# A nanobody against a Methanolobus DUF4258 protein

The target was a DUF4258 domain-containing protein from the archaeon Methanolobus, or possibly one domain of it.

Target sequence: MGKSDLKHIQDMIIQDKFIVSDHARTRMFQRNVTTDELIKAVNNSSIIEEYPDDRPCPSVLLLGFVNNEAFHVVVADCTDHARIITVYYPAKDKWIENKIRVDDK

Its site was a strand surface bearing aromatic and aliphatic side chains, bordered by a helix and charged loops. The binder was a nanobody, numbered here sequentially along its chain.

Starting sequence: QVQLVESGGGSVQAGGSLRLSCAASGTTYSINRMGWFRQAPGKEREGVAALNTGSGKTYYADSVKGRFTVSLDNAKNTVYLQMNSLKPEDTALYYCAASEVSFPYFKDEELYNYWGQGTQVTVSA

Folding the sequences together gives this model.
Amino acid sequence: MGKSDLKHIQDMIIQDKFIVSDHARTRMFQRNVTTDELIKAVNNSSIIEEYPDDRPCPSVLLLGFVNNEAFHVVVADCTDHARIITVYYPAKDKWIENKIRVDDK
Amino acid sequence: QVQLVESGGGSVQAGGSLRLSCAASGTTYSINRMGWFRQAPGKEREGVAALNTGSGKTYYADSVKGRFTVSLDNAKNTVYLQMNSLKPEDTALYYCAASEVSFPYFKDEELYNYWGQGTQVTVSA
Repeated sequence: MGKSDLKHIQDMIIQDKFIVSDHARTRMFQRNVTTDELIKAVNNSSIIEEYPDDRPCPSVLLLGFVNNEAFHVVVADCTDHARIITVYYPAKDKWIENKIRVDDK
Repeated sequence: QVQLVESGGGSVQAGGSLRLSCAASGTTYSINRMGWFRQAPGKEREGVAALNTGSGKTYYADSVKGRFTVSLDNAKNTVYLQMNSLKPEDTALYYCAASEVSFPYFKDEELYNYWGQGTQVTVSA
């Protein structure tokens, strides 16, 4: 029942109903990713992992793109707003096709 | 928002034991993962152990399985790392870390939002 709906998350982002965590904001600054680029990445994304039991809100891992590079966004769906928890470029040694985790030994 | 404070580090001879503590304060209700990382001199930081704060599920690096135990005291918002049968190669600065996300692979540092300042563990031969 706690499954997240990508369209709902995207709608909240477009409507400026979201908060960027301090952690995610720092990551965006370090990687020169603007808020507009983040919004575009979420709006052209797919859910590649779900964390439905996360508290206080369920969260998902999105695969989107910044300047044609794969970009990961972890977002919480808090129903009346979204929270951007963290962002990063997926490492080639940790991800197959930027969407399937490689088991680390 | 969340602060993590480690304690319990020190010096011990090989074969000995230590117990690390990490007290969390602030908005801890949003924490879904707590874990321990370590960094030896000249090496990259590595994941040691972690637990999911909701389910209680635990995770261990292969190098510490059977020797280290991670546990949580919900009433105190404190995670512990019991380290038994210590070896010189366990010598490192140990960091507590926490995440708002219960991602599947506990070693992924990118997904940890909060970090302590570390506590030193030294194991002499």

All structures and binding outcomes here were predicted, not measured. Each mutant was made from the best design so far, the incumbent, and compared with it.

## Threonine in place of Asp108

The binder's Asp108, in CDR3, formed a salt bridge with target Arg101. With threonine there, the predicted verdict for binding was impairment. No reliable pose emerged, plausibly because a neutral side chain could not replace the charge pair.

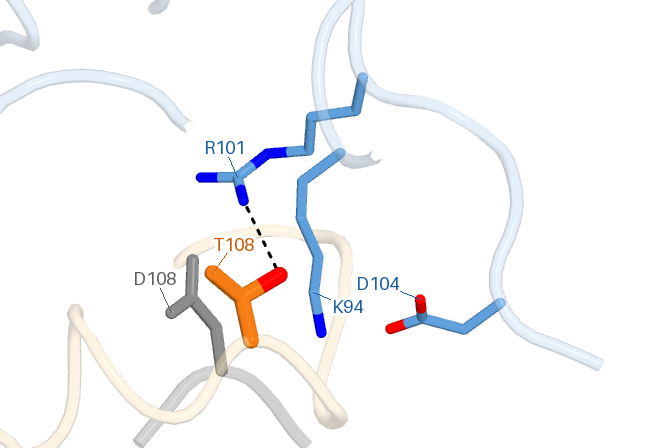
Threonine in place of Asp108 near target Lys94, Arg101 and Asp104, with the old side chain gray, the new one orange and the target's residues blue. Only one of the repeated predictions is pictured each time, with dashes for its possible hydrogen bonds; the text follows the consensus of the predictions, so the two can differ.

## Phenylalanine in place of Tyr29, leucine in place of Asp108

The binder's Tyr29, in CDR1, rested on target Pro56, while its Asp108 paired with target Arg101. This mutant was expected to bind less tightly than the incumbent. Its pose was uncertain. Losing the acid again was a likely cause, though the two substitutions were not separated.

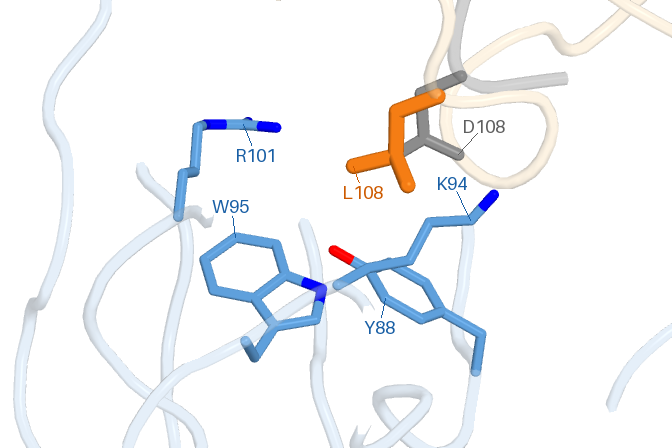
Leucine in place of Asp108, with target Tyr88, Lys94, Trp95 and Arg101.

## Tyrosine in place of Ser102, serine in place of Tyr112

In CDR3, Ser102 hydrogen-bonded to target Asp54 through both backbone and side chain, and Tyr112 grazed target His23. The pair was strongly affinity-reducing in the prediction. The complex could not be modelled with confidence, perhaps because a bulky ring did not fit the serine's place.

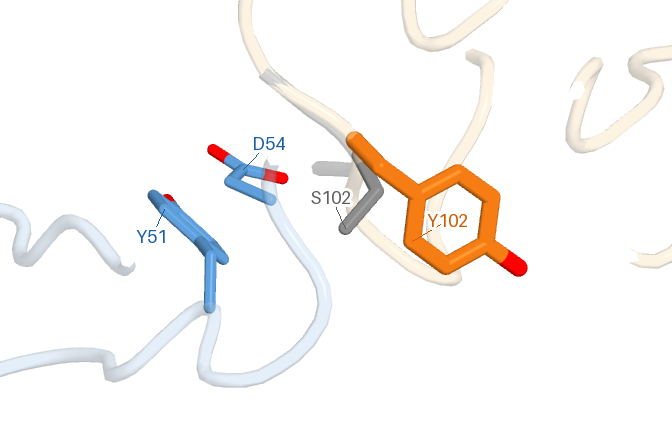
Tyrosine in place of Ser102, with target Tyr51 and Asp54.

## Lysine in place of both Asn32 and Tyr105

The binder's Asn32, in CDR1, lay against target Asp54 and hydrogen-bonded to the backbone of target Arg55. Its Tyr105, in CDR3, leaned on target Arg101. With both lysines introduced, the computed verdict was severe impairment. No dependable pose remained. Added positive charge near target arginines may have contributed at either position.

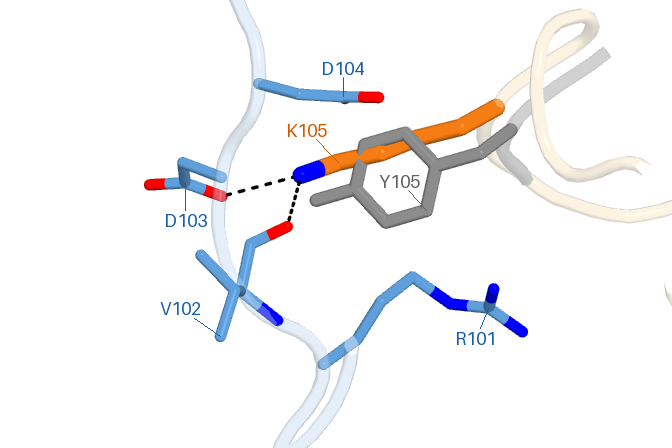
Lysine in place of Tyr105, with target Arg101, Val102, Asp103 and Asp104.

## Arginine in place of Ser30

The binder's Ser30, in CDR1, only brushed target Arg55 and Pro56. The arginine mutant was predicted to bind far more tightly and became the incumbent. The new side chain lay against target Pro56 and Arg83, while binder Thr53 lost its hydrogen bond to target Arg55. Arginines can stack despite their like charges, and the added packing presumably outweighed the repulsion.

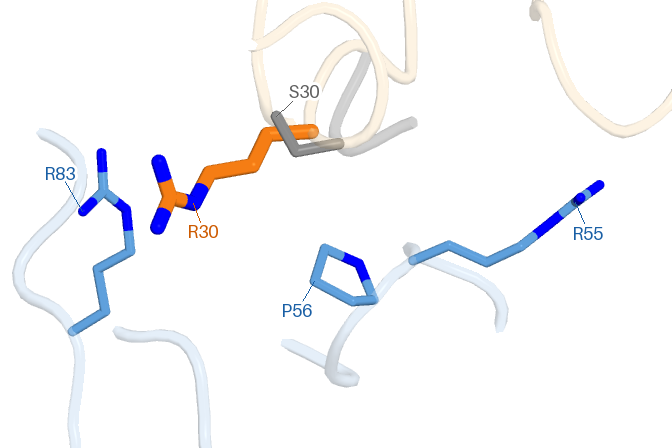
Arginine in place of Ser30, with target Arg55, Pro56 and Arg83.

## Tyrosine in place of Ser102, glutamine in place of Phe103

The binder's Ser102 bonded to target Asp54, and its Phe103 sat against target Tyr51. Together the substitutions sharply reduced predicted affinity. No trustworthy pose was found. Suspicion fell on the new tyrosine, shared with an earlier mutant, though it was never tested singly.

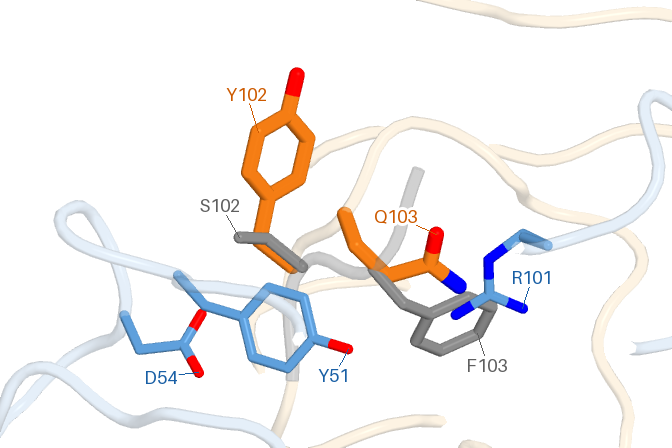
Tyrosine in place of Ser102 and glutamine in place of Phe103, with target Tyr51, Asp54 and Arg101.

## Glutamine in place of Arg30, tyrosine in place of Lys107

The binder's Arg30 packed against target Pro56 and Arg83, while its Lys107, in CDR3, by now only skimmed target Asp104. The modelled verdict on the pair was impairment. Both new side chains made merely glancing contacts. Binder Gln1 gained a hydrogen bond to target Asp22, and binder Pro104 left target Glu49. Losing the arginine's packing was a plausible cost.

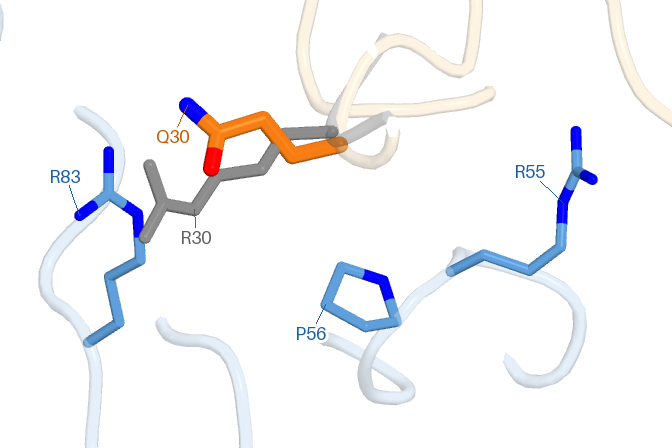
Glutamine in place of Arg30, with target Arg55, Pro56 and Arg83.

## Glycine in place of Glu109, isoleucine in place of Leu111

In CDR3, Glu109 scarcely reached target Arg27, and Leu111 rested on target Tyr88. This mutant was expected to bind much less tightly. Isoleucine still met that tyrosine, glycine made no lasting contact, and binder Pro104 shifted from target Arg101 to Tyr51. These small changes hardly explained the loss, though glycine's flexibility or isoleucine's branching may have unsettled the loop.

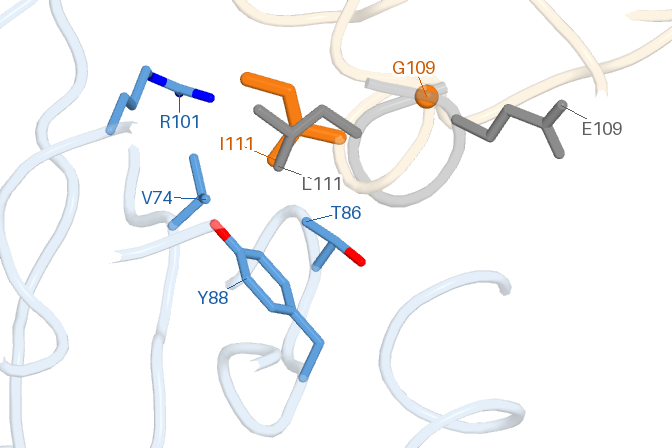
Isoleucine in place of Leu111 and glycine in place of Glu109, with target Val74, Thr86, Tyr88 and Arg101.

## Isoleucine in place of Arg30

The binder's Arg30 spanned target Pro56 and Arg83. Isoleucine was computed to be affinity-reducing. It kept only the proline contact, and binder Pro104 lost touch with target Arg101. Reaching target Arg83 apparently mattered more than avoiding its charge.

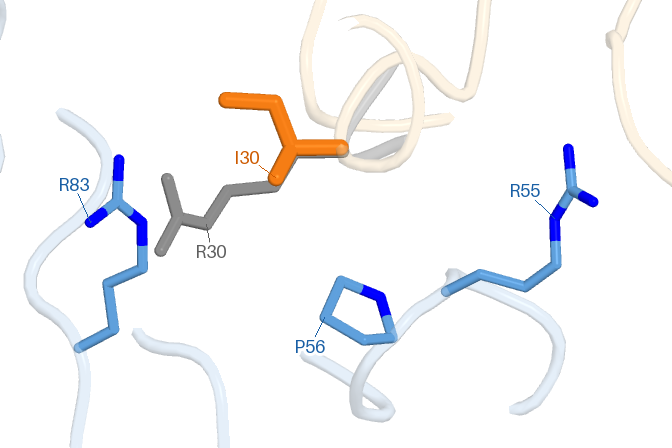
Isoleucine in place of Arg30, with target Arg55, Pro56 and Arg83.

## Isoleucine in place of Tyr29, leucine in place of Val101

The binder's Tyr29 lay on target Pro56, and its Val101, in CDR3, nestled among target Tyr51, Val74 and Ile85. With both replaced, the predicted verdict was severe impairment. Isoleucine only grazed target Arg55, and leucine lost target Tyr51. Binder Pro104 left target Glu49, while binder Tyr105 gained a hydrogen bond to target Asp103. Leucine may have fitted the hydrophobic patch poorly.

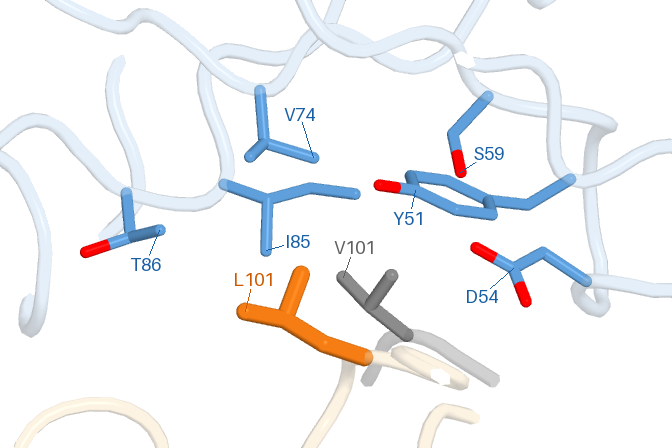
Leucine in place of Val101, with target Tyr51, Val74 and Ile85 among the surrounding residues.

## Proline in place of Tyr105

The binder's Tyr105 packed against target Arg101 and Asp104. The proline mutant was expected to bind less tightly than the incumbent. Proline retained only the arginine contact, and binder Pro104 came away from target Glu49 and Arg101. Consecutive prolines probably constrained the loop while offering less surface.

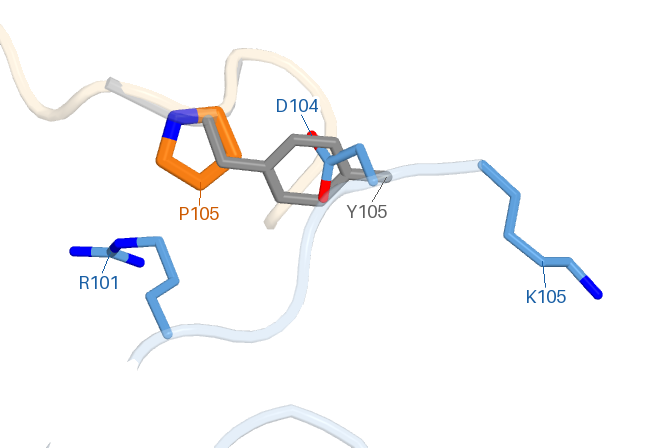
Proline in place of Tyr105, with target Arg101, Asp104 and Lys105.

## Glycine in place of Tyr29

The ring of binder Tyr29 covered target Pro56. Removing it was about affinity-neutral in the model, and the incumbent stayed. Glycine barely reached target Arg55 and Pro56, so the ring seemed dispensable. This hinted that the earlier double mutants involving this position had suffered mainly from their other substitutions.

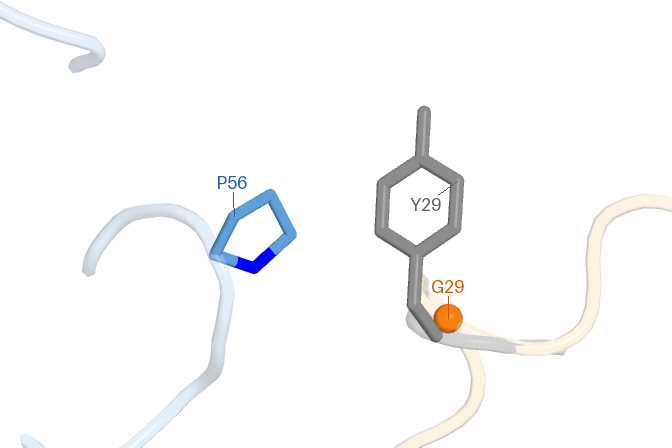
Glycine in place of Tyr29, with target Pro56.

## Lysine in place of Arg30, arginine in place of Tyr105

The binder's Arg30 contacted target Pro56 and Arg83, and its Tyr105 contacted target Arg101 and Asp104. The computed verdict on the pair was impairment. Lysine stayed close to the charge of target Arg83 but lost the packing. The new arginine formed a salt bridge with target Asp104 and a hydrogen bond to the backbone of target Val102, yet pressed against the like-charged target Arg101. Repulsion and lost packing may have outweighed the new bonds.

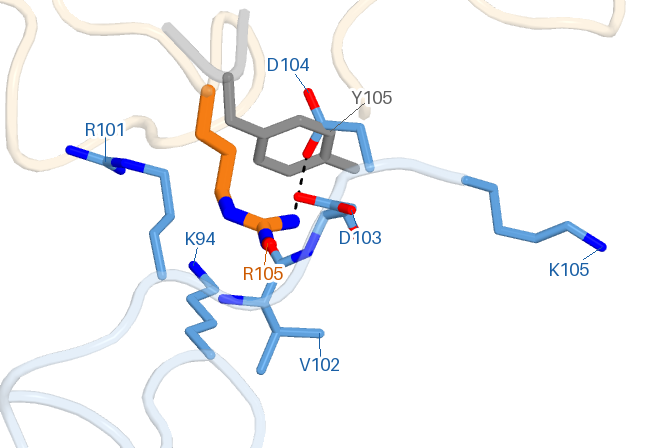
Arginine in place of Tyr105, with target Arg101, Val102 and Asp104 among the surrounding residues.

## Methionine in place of Leu111, alanine in place of Asn113

The binder's Leu111 rested on target Tyr88. Its Asn113, also in CDR3, lay against target His23 and made a backbone hydrogen bond to it. This mutant was predicted to bind more tightly and became the incumbent. Methionine reached target Val74 as well as Tyr88, and alanine still touched target His23 without the hydrogen bond. Binder Glu110 lost its salt bridge to target Arg31. The longer, flexible methionine may have filled the hydrophobic surface better, but neither substitution was tested alone.

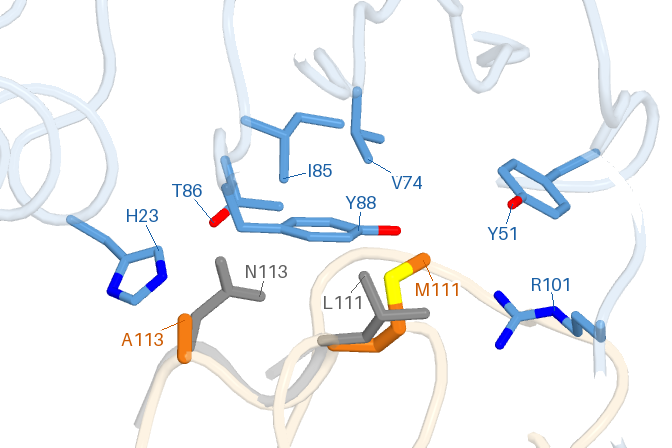
Methionine in place of Leu111 and alanine in place of Asn113, with target His23, Val74 and Tyr88 among the surrounding residues.

## Histidine in place of Ser102

The binder's Ser102 was still hydrogen-bonded to target Asp54. Histidine lowered the modelled affinity. It preserved the hydrogen bonding and added contact with target Asp53, so the contacts did not explain the decline. As with tyrosine, bulk may have been the difficulty.

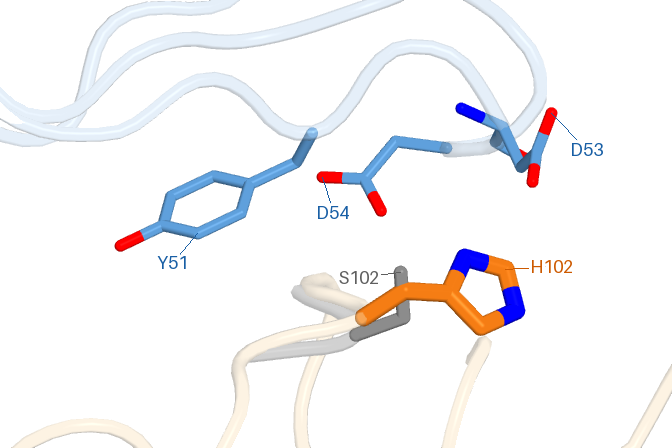
Histidine in place of Ser102, with target Tyr51, Asp53 and Asp54.

## Proline in place of Tyr105, with Met111 and Ala113 present

In this incumbent, binder Tyr105 lay against target Asp103 and Lys105. With proline introduced, the predicted verdict was severe impairment. Proline touched target Arg101 instead, again suggesting that its small, rigid ring could not stand in for tyrosine along this target loop.

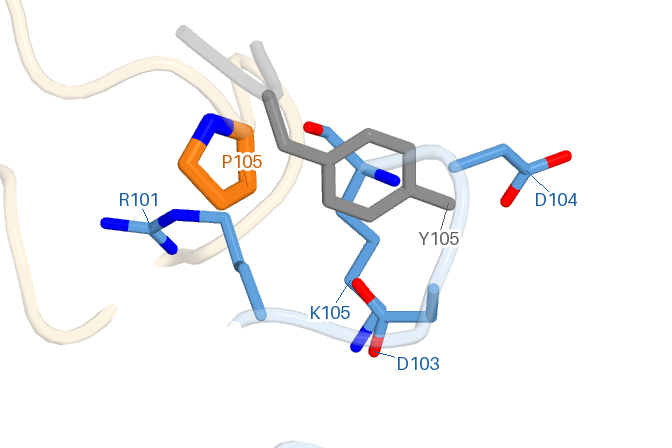
Proline in place of Tyr105, with target Arg101, Asp103, Asp104 and Lys105.

## Aspartate in place of Phe103

The binder's Phe103 packed against target Tyr51. The aspartate mutant was expected to bind about as tightly as the incumbent, which was retained. Aspartate kept that contact and added a salt bridge to target Arg101, while binder Pro104 lost target Glu49 and Arg101. Gains and losses may have cancelled, and an aromatic ring appeared unnecessary.

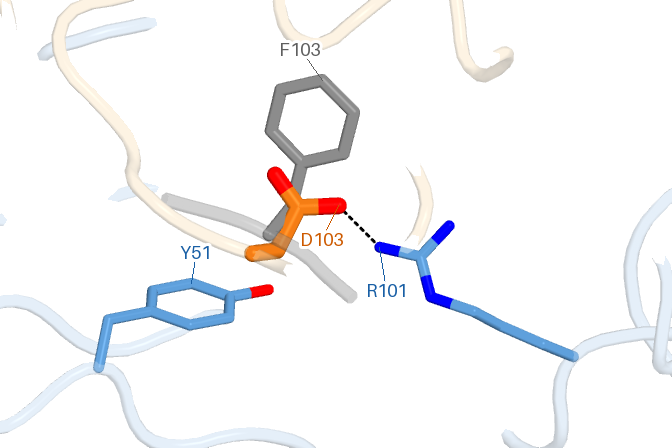
Aspartate in place of Phe103, with target Tyr51 and Arg101.

## Isoleucine in place of Arg33, serine in place of Phe103

The binder's Arg33, in CDR1, had no steady contact with the target, while its Phe103 met target Tyr51. The pair was predicted to be affinity-enhancing, and this mutant became the incumbent. Serine still touched that tyrosine, isoleucine stayed clear of the target, and binder Asn32 gained a further hydrogen bond to target Arg55. Binder Val101 lost target Ile85, and binder Pro104 lost target Glu49 and Arg101. The contacts gave no clear explanation, though either substitution might have let the loops settle differently.

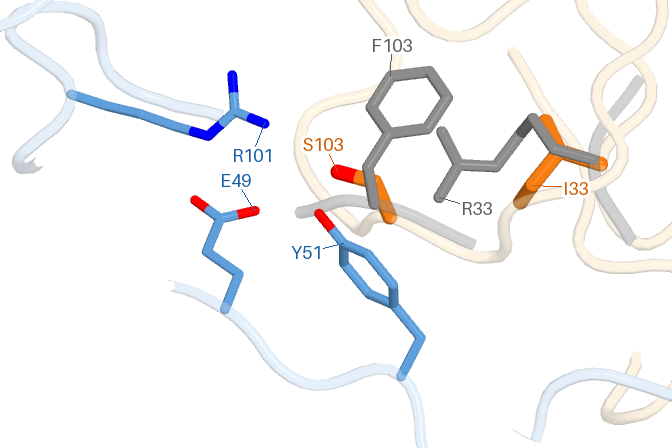
Serine in place of Phe103 and isoleucine in place of Arg33, with target Glu49, Tyr51 and Arg101.

## Arginine in place of both Ser102 and Glu110

The binder's Ser102 bonded to target Asp54. Its Glu110, in CDR3, held target Arg27 by a salt bridge and a backbone hydrogen bond, and rested on target Tyr88. With both arginines introduced, the computed verdict was severe impairment. No credible pose emerged. Crowding at the serine's site and charge reversal opposite target Arg27 were both plausible causes.

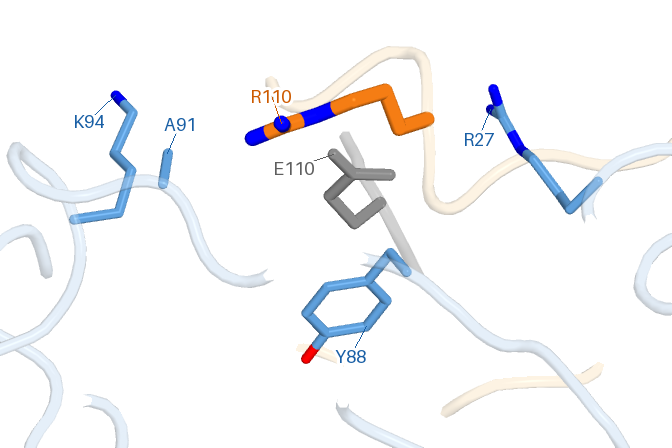
Arginine in place of Glu110, with target Arg27, Tyr88, Ala91 and Lys94.

## What this target wanted from a binder

The best design carried Arg30, Ile33, Ser103, Met111 and Ala113. It was predicted to bind far better than the starting nanobody, with a confidently modelled interface.

Final sequence: QVQLVESGGGSVQAGGSLRLSCAASGTTYRINIMGWFRQAPGKEREGVAALNTGSGKTYYADSVKGRFTVSLDNAKNTVYLQMNSLKPEDTALYYCAASEVSSPYFKDEEMYAYWGQGTQVTVSA

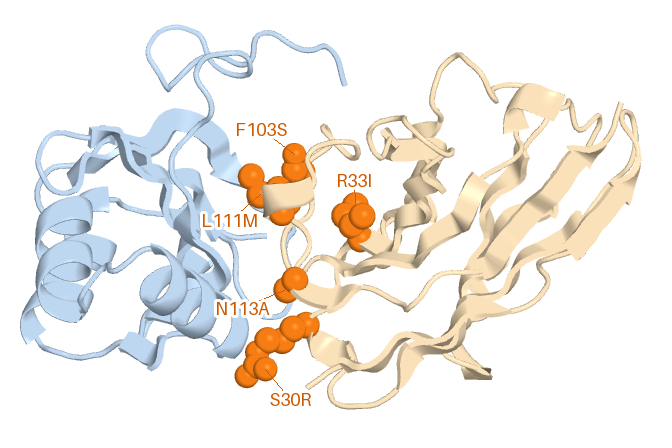
The final complex, with the target pale blue, the binder pale orange and the side chains that differ from the start shown as orange spheres.

The predictions favored a CDR3 that set hydrophobic side chains on the target's strands and acids opposite its arginines. Binder Val101 met target Tyr51 and Val74, and binder Met111 met target Val74 and Tyr88. The binder's Glu100, Asp108 and Glu110 paired with target Arg83, Arg101 and Arg27, respectively, although only Asp108 was probed singly. A small serine suited binder position 102, beside target Asp54, and tyrosine suited position 105.

In CDR1, the predictions favored arginine at position 30, long enough to lie across target Pro56 and Arg83, with binder Asn32 bonding to target Arg55. Binder positions 29 and 103 did not need their rings. The predictions weighed against bulk at binder position 102, proline or positive charge at 105, and loss of the acids at 108 and 110, though the evidence on charge at 105 and 110 came only from double mutants.